User: What is the target, and where is the site?

Advisor: It is dynein light chain roadblock-type 2 from Nile tilapia, Oreochromis niloticus, possibly just one domain. The site spans two strands and nearby loops and helices.

User: The binder is an antibody Fv, with each chain numbered sequentially.

Target: MFLVEQGEEVEAQMKRIEATKGVIGTLVVDPDGVPIRSTLDQSMTLQYAGQLRQLVILARSAVRDIDPQNDLSALRVRSKSNEIIVVTENNYLVIGIQKLPEPDISMSREVGVLAVLQHPFLSA

Starting binder: VH: QVQLQQSGAELVRPGTSVKISCKASGYTFTFILIGWVKQRPGHGLEWIGDIILGSGYINYNEKFKGKATLTADTSSSTAYMQLSSLTSEDSAVYFCATDGQTFAYWGQGTTLTVSS VL: DIQMTQSSSSFSVSLGDRTTITCKASEDIYNTLAWFQQKPGNAPRLLISGASKLQTGVPSRFSGSGSGKDYTLSITSLQTEDVATYYCQQSLGLSRTFGGGTKLEIK

The two are predicted to dock like this:
């Protein structure tokens, strides 16, 4: 059941993701792992929902194991062609798929998301 | 095979309402996005909104808020579109379409004629 | 909202010729572009998704290209069955906008 209060917070996160430049797909997954909104075809919806739910579970566990006073609020997964943005809201997953610009992010960029992610683990 | 079957043609008077149905079959899942598209004679295609069967989640084209109301019956895999306060500008063929944002599968269309 | 412009509303083409149809978006749509074919009395048929991905069952004489704001549908060796109206559609985010359509006719 999509509650009015929880729906308002999820809707706000979804609007934020949709407003992000380059977002080409969105998906919302409820606390039971069921997709309740998707711009993707049925096969891709189920694949993204299942895979990302498992990844969020592991990421949340890692964050809490490192600092029990902390919790996962968002997860970003960068691949060759896109970045998957997962925001957790009231145990819902609000998911965006962002197509990245063709040029490599090693250039100095004014887009904060890309600049933040360009070298998180490269010098380690 | 995914198939979409729409209700038949409608001839109605101005100021009334009409409800068009779109029944989905051939899916293996209960969460199906159904989009609705308007096509007037001599005009192009215009997206009205999407509804997800199962959850009932809806996304409207702002132009059609107040004109179109999307609903669903998940147990029968049927989406509905109600058009209200009909005018001659609502005379069109209305399509439902599916498989996410690609719209790979389309219903046969429902012709609506609004005439006094 | 994003506007999709097909500059030619119609044109005549000889059988066997190569034909291109263009579609311009008012802003970058990140290849969230589809091409549809529609014949009178029928529903639209998806030909190409993701700007260039040919759908199953669509003849290989159809191809799509482009990026950013500018997209093209190409038909090589035009056949009589290709006479139709062609629409582009953007689907960035959750909005959808169709182009005005381009009708192909036989000379």

How should I read your answers?

Advisor: All structures and binding effects come from computation, not measurement. Binder residues are marked heavy or light, and the rest are the target's. Each mutant is compared with the parent, the best design so far.

User: How would binding shift with heavy Leu33Asp and Ala104Arg?

Advisor: It would probably not shift. Neither the starting design nor this mutant settles into a reliable pose, so there are no contacts to compare. The parent stays.

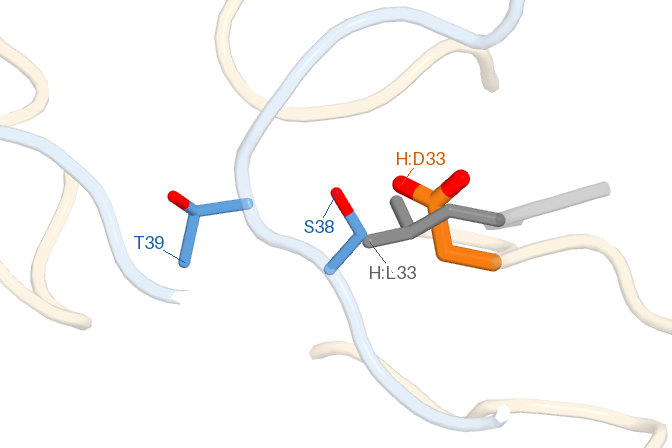
Heavy Leu33Asp near Ser38 and Thr39, with the old side chain gray, the new one orange and target residues blue. Throughout, dashed lines are the polar contacts of just the one model drawn; some don't hold up in repeat predictions, and the text doesn't count them.

User: Predict the consequence of heavy Gly54Trp and Tyr57Trp with light Gly93Asn.

Advisor: Probably far stronger engagement, and a defined pose appears. In CDR-H2, heavy Trp57 hydrogen-bonds to Glu18 and lies against Arg37 and Thr39, while heavy Trp54 grazes Ile36. In CDR-L3, light Asn93 hydrogen-bonds to the backbones of Gly22 and Val23. Broad rings and backbone pairing plausibly anchor both chains, though the credit cannot be divided. This becomes the parent.

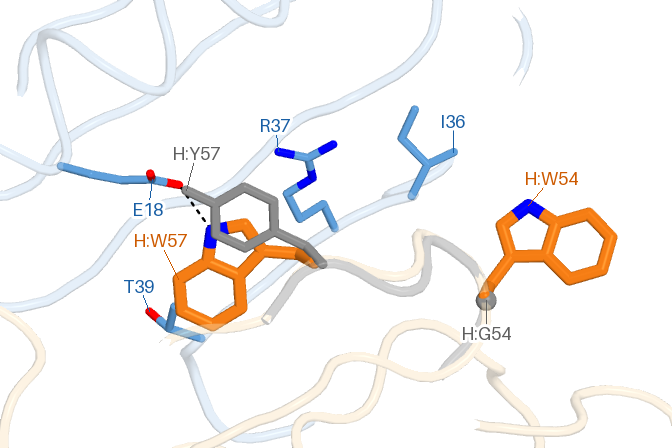
Heavy Tyr57Trp and Gly54Trp, superposed near Glu18, Ile36, Arg37 and Thr39.

User: Describe the change in predicted affinity from heavy Phe31His and light Thr32Tyr.

Advisor: Predicted affinity falls sharply, and the pose becomes uncertain. In the parent, heavy Phe31 covers Pro35 through Ser38 and Thr45, and light Thr32 touches Ile24. Histidine may be too polar, or tyrosine too bulky. Both are discarded.

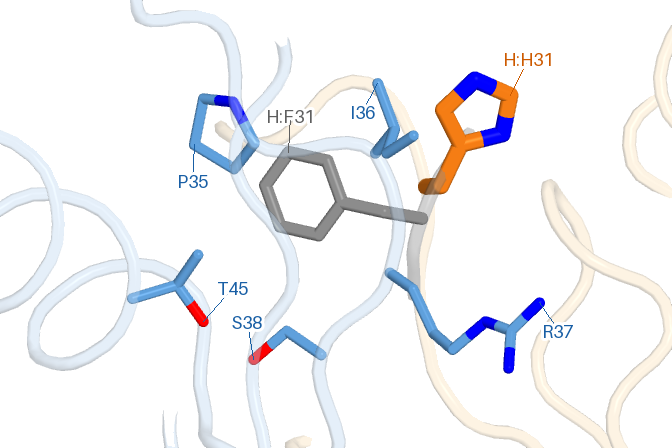
Heavy Phe31His, superposed near Pro35, Ile36, Arg37, Ser38 and Thr45.

User: After heavy Phe29Ser and light Asn93Gly, how well does it bind?

Advisor: Probably far less well, with no dependable pose. Serine lacks the ring that heavy Phe29 rests on Leu46, and glycine may loosen the loop where light Asn93 bonds to Gly22 and Val23. The parent stays.

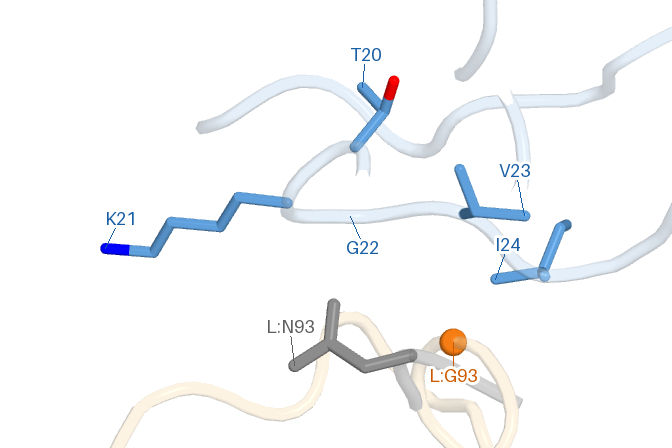
Light Asn93Gly, superposed near Gly22 and Val23.

User: Is binding diminished with heavy Phe29Tyr and Ser55Asp?

Advisor: No, it is predicted to be enhanced. The ring at heavy 29 moves from Leu46 to polar Gln42, which may suit tyrosine. Heavy Ser55 only brushes Ile36 and Arg37, whereas aspartate forms a salt bridge with Arg37. Light Tyr30 loses Pro101, but both mutations carry forward.

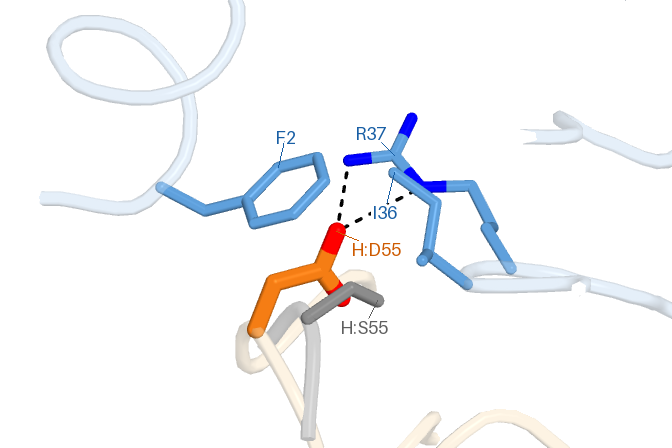
Heavy Ser55Asp near Phe2, Ile36 and Arg37.

User: How would binding shift with heavy Tyr29Glu and Asp55Ser plus light Tyr30Trp?

Advisor: It would likely weaken greatly. Heavy Glu29 still meets Gln42, and light Trp30 adds Leu100 to its Lys99 contact. However, the Arg37 salt bridge disappears, as do the backbone bonds from heavy Phe31 and Leu33 to Ser38. Those losses may outweigh the added packing, and the parent stays.

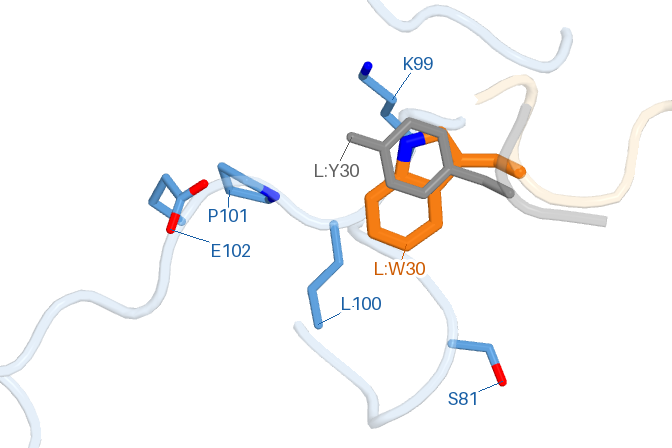
Light Tyr30Trp near Lys99, Leu100 and Pro101.

User: Predict the consequence of heavy Trp54Tyr and Asp99Thr with light Asn93Gly.

Advisor: Probably much weaker engagement, with no trustworthy pose. The mutations replace heavy Trp54 on Ile36, light Asn93 at Gly22, and heavy Asp99, which bonds from CDR-H3 to the Gln42 backbone. Light Asn93Gly has now accompanied two lost poses, though never alone. Nothing is kept.

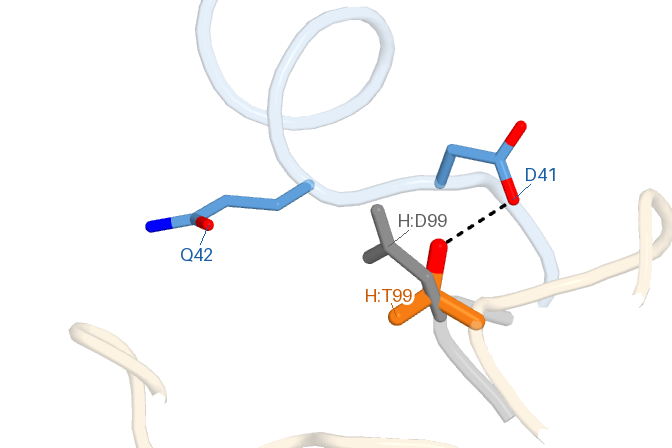
Heavy Asp99Thr near Asp41 and Gln42.

User: Describe the change in predicted affinity from light Asn31Lys.

Advisor: Predicted affinity holds about steady. Neither side chain at this CDR-L1 position makes lasting contact, so the charge presumably has no partner. Light Tyr30 gains Leu100 and Pro101 without evident benefit, and the parent stays.

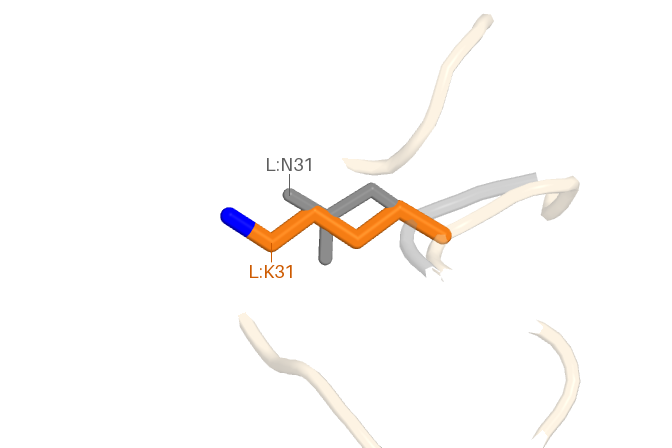
Light Asn31Lys, with no target residue close enough to draw.

User: After light Tyr30Val, how well does it bind?

Advisor: Probably better than before. Tyrosine packs against Lys99, while valine meets both Lys99 and Ile24. Light Asp28 gains a backbone hydrogen bond to Lys99, light Leu92 reaches Ile24, and light Leu94 reaches Thr26. The smaller side chain seems to let the light chain sit closer. This becomes the parent.

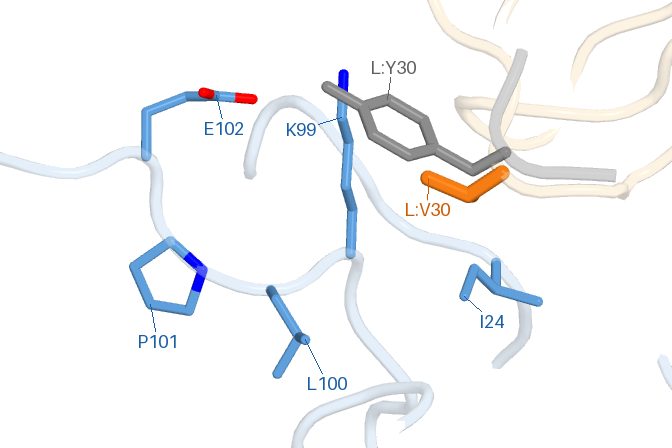
Light Tyr30Val near Ile24 and Lys99.

User: Is binding diminished with light Leu94His?

Advisor: Yes, greatly, by prediction. Leucine fits among Glu18, Val23, Gly25, Thr26 and Thr39, and histidine gives up Val23 and Gly25. Despite new light-chain contacts with Pro101, heavy Trp57 stops packing on Glu18 and heavy Thr102 loses its Asp41 bond. A flat, polar ring apparently fits this spot poorly, so leucine stays.

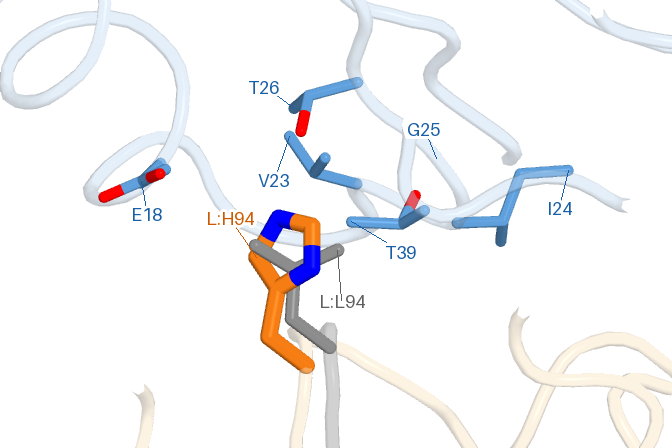
Light Leu94His near Glu18, Val23, Gly25, Thr26 and Thr39.

User: How would binding shift with heavy Asp99Ser and light Leu92Ile?

Advisor: It would likely weaken sharply. Heavy Ser99 loses aspartate's hold on Asp41 and Gln42, so removing a like charge beside Asp41 brings no evident reward. Light Ile92 keeps Gly22 but loses Ile24, perhaps because it branches earlier than leucine. Neither is kept.

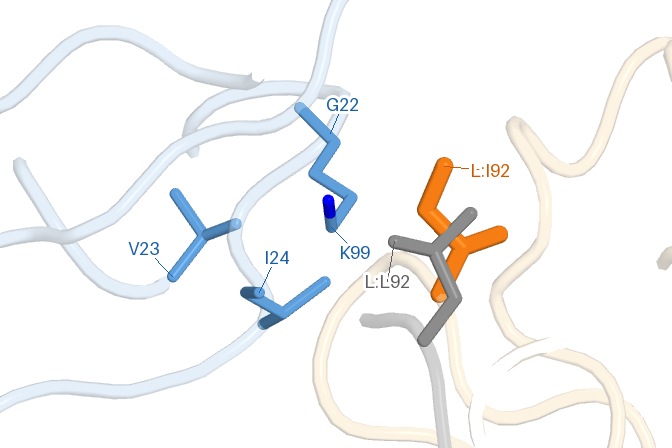
Light Leu92Ile near Gly22 and Ile24.

User: Predict the consequence of heavy Tyr27Phe, Asp55Glu and Asp99Asn.

Advisor: Probably far weaker engagement. Without its hydroxyl, heavy 27 leaves Gln42. Heavy Glu55 touches Leu3 instead of pairing with Arg37, suggesting that length matters as well as charge. Heavy Asn99 only skims Asp41 and Gln42. The parent stays.

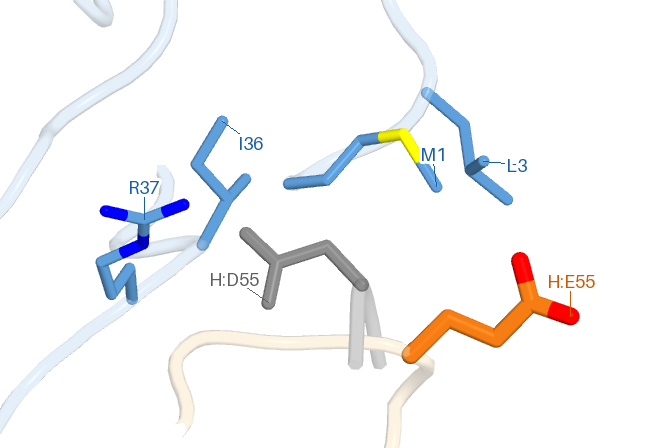
Heavy Asp55Glu near Leu3 and Arg37.

User: Describe the change in predicted affinity from heavy Leu33Ser with light Glu27Trp and Leu92Asp.

Advisor: Predicted affinity falls steeply, and no clear pose remains. Light Glu27 hardly reaches Lys21 in the parent, but heavy Leu33 packs against Thr39, and light Leu92 against Gly22 and Ile24. Making both leucines polar is a plausible cause. All three mutations are dropped.

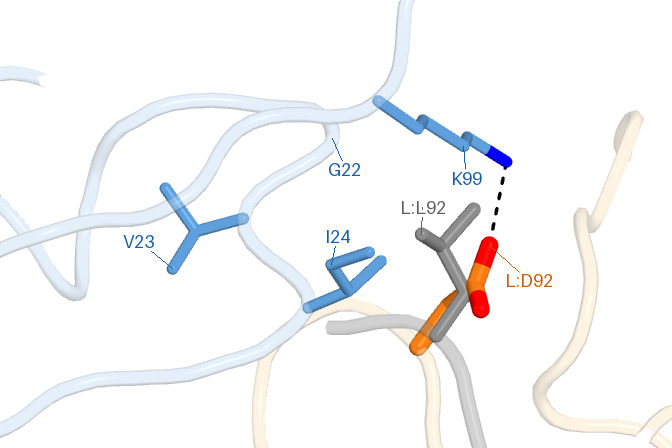
Light Leu92Asp near Gly22 and Ile24.

User: After heavy Tyr27Trp, Leu33Met and Trp57Arg, how well does it bind?

Advisor: Probably much less well. Heavy Trp27 keeps Gln42, and heavy Met33 keeps Thr39 but loses the Ser38 backbone bond. Heavy Arg57 forms salt bridges with Glu11 and Glu18, yet crowds positive Arg37. Heavy Gln101 and Thr102 also lose bonds to Thr39 and Asp41. The cause could lie with any of the three, and the parent stays.

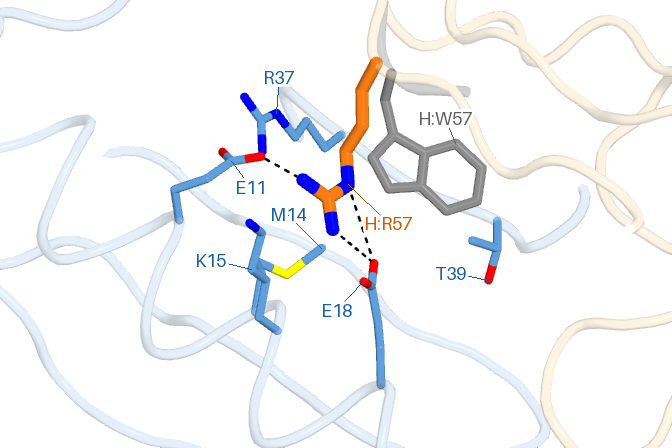
Heavy Trp57Arg near Glu11, Glu18, Arg37 and Thr39.

User: Is binding diminished with heavy Tyr27Ile, Tyr29Phe and Ile32Gln?

Advisor: Yes, it is predicted to be diminished. Both tyrosines lean on Gln42, but heavy Ile27 scarcely reaches it and heavy Phe29 has no stable contact. Heavy Gln32 gives up isoleucine's packing on Thr45. CDR-H1 seems to lose its grip on this helix, so the parent stays.

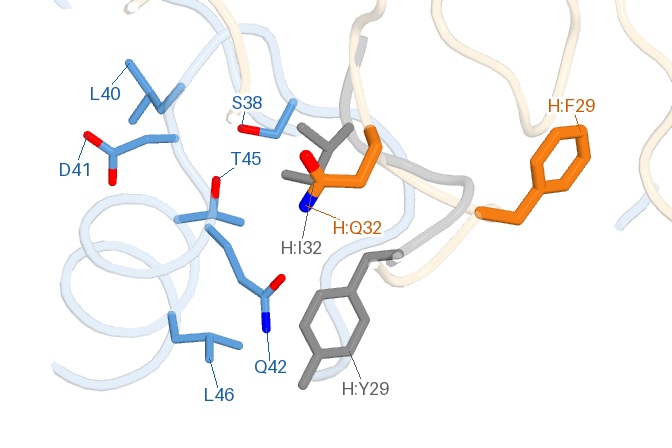
Heavy Ile32Gln and Tyr29Phe near Gln42, Thr45 and Leu46.

User: How would binding shift with heavy Leu33Gln and Thr102Gln?

Advisor: It would likely weaken considerably. Heavy Gln102 preserves the Asp41 bond, but heavy Gln33 only grazes Ser38 and Thr39. Heavy 31 and 33 both lose their backbone bonds to Ser38, suggesting CDR-H1 slips along the strand. Neither mutation is kept.

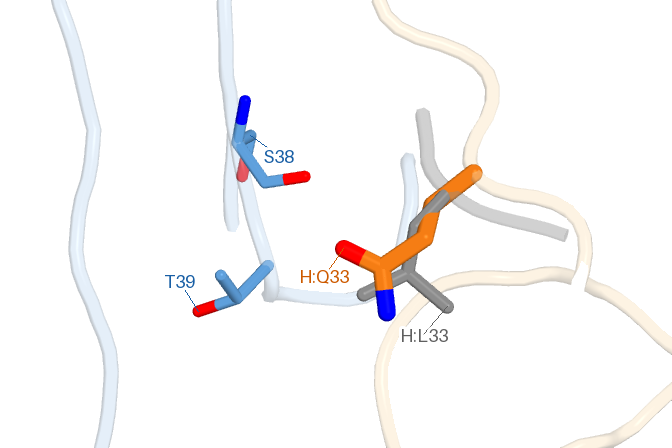
Heavy Leu33Gln near Ser38 and Thr39.

User: Predict the consequence of heavy Trp57Arg alone.

Advisor: Probably far weaker engagement. The salt bridges to Glu11 and Glu18 form again, but the ring's packing on Glu18 and Thr39 is gone, and arginine sits beside Arg37. Lost packing and repulsion likely outweigh the new charge pairs. Tryptophan stays.

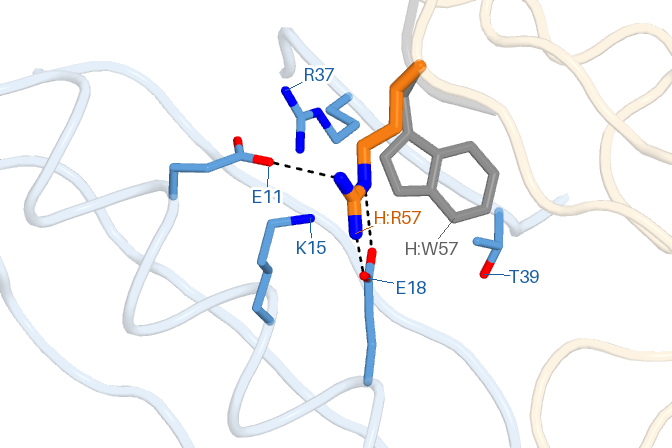
Heavy Trp57Arg near Glu11, Glu18, Arg37 and Thr39.

User: Which design is best overall?

Advisor: The one with heavy Phe29Tyr, Gly54Trp, Ser55Asp and Tyr57Trp plus light Tyr30Val and Gly93Asn. It has a confident modelled interface and is predicted to bind far better than the start.

Final binder: VH: QVQLQQSGAELVRPGTSVKISCKASGYTYTFILIGWVKQRPGHGLEWIGDIILWDGWINYNEKFKGKATLTADTSSSTAYMQLSSLTSEDSAVYFCATDGQTFAYWGQGTTLTVSS VL: DIQMTQSSSSFSVSLGDRTTITCKASEDIVNTLAWFQQKPGNAPRLLISGASKLQTGVPSRFSGSGSGKDYTLSITSLQTEDVATYYCQQSLNLSRTFGGGTKLEIK

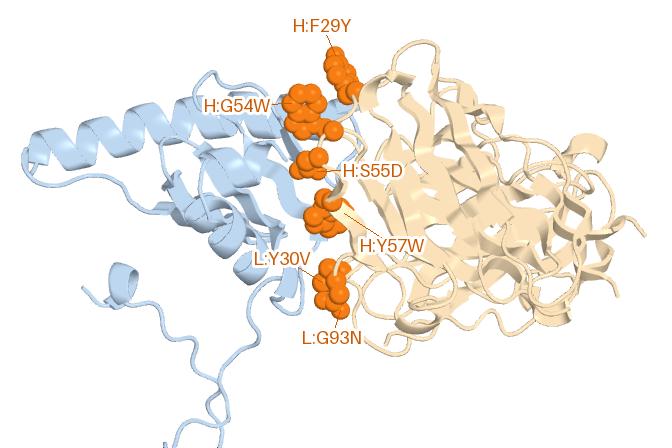
The final complex, with the target pale blue, the binder pale orange and side chains that differ from the start as orange spheres.

User: What does this target want from a binder?

Advisor: The predictions favor tryptophan at heavy 57 across Glu18, Arg37 and Thr39, leucine at light 94 by Val23 and Gly25, and compact valine at light 30 between Ile24 and Lys99. Single mutations support each of these.

Combined mutations suggest the rest. On the heavy chain, they favor Trp54 on Ile36, short, acidic Asp55 at Arg37, tyrosines 27 and 29 on Gln42, and Asp99 by the Gln42 backbone. Hydrophobic heavy Phe31, Ile32 and Leu33 supply packing and backbone pairing with Ser38. On the light chain, they favor Leu92 on Ile24 and Asn93 bonding to Gly22 and Val23.

The predictions disfavor polar replacements at the hydrophobic contacts, glycine at light 93, and trading the ring at heavy 57 for a positive charge beside Arg37.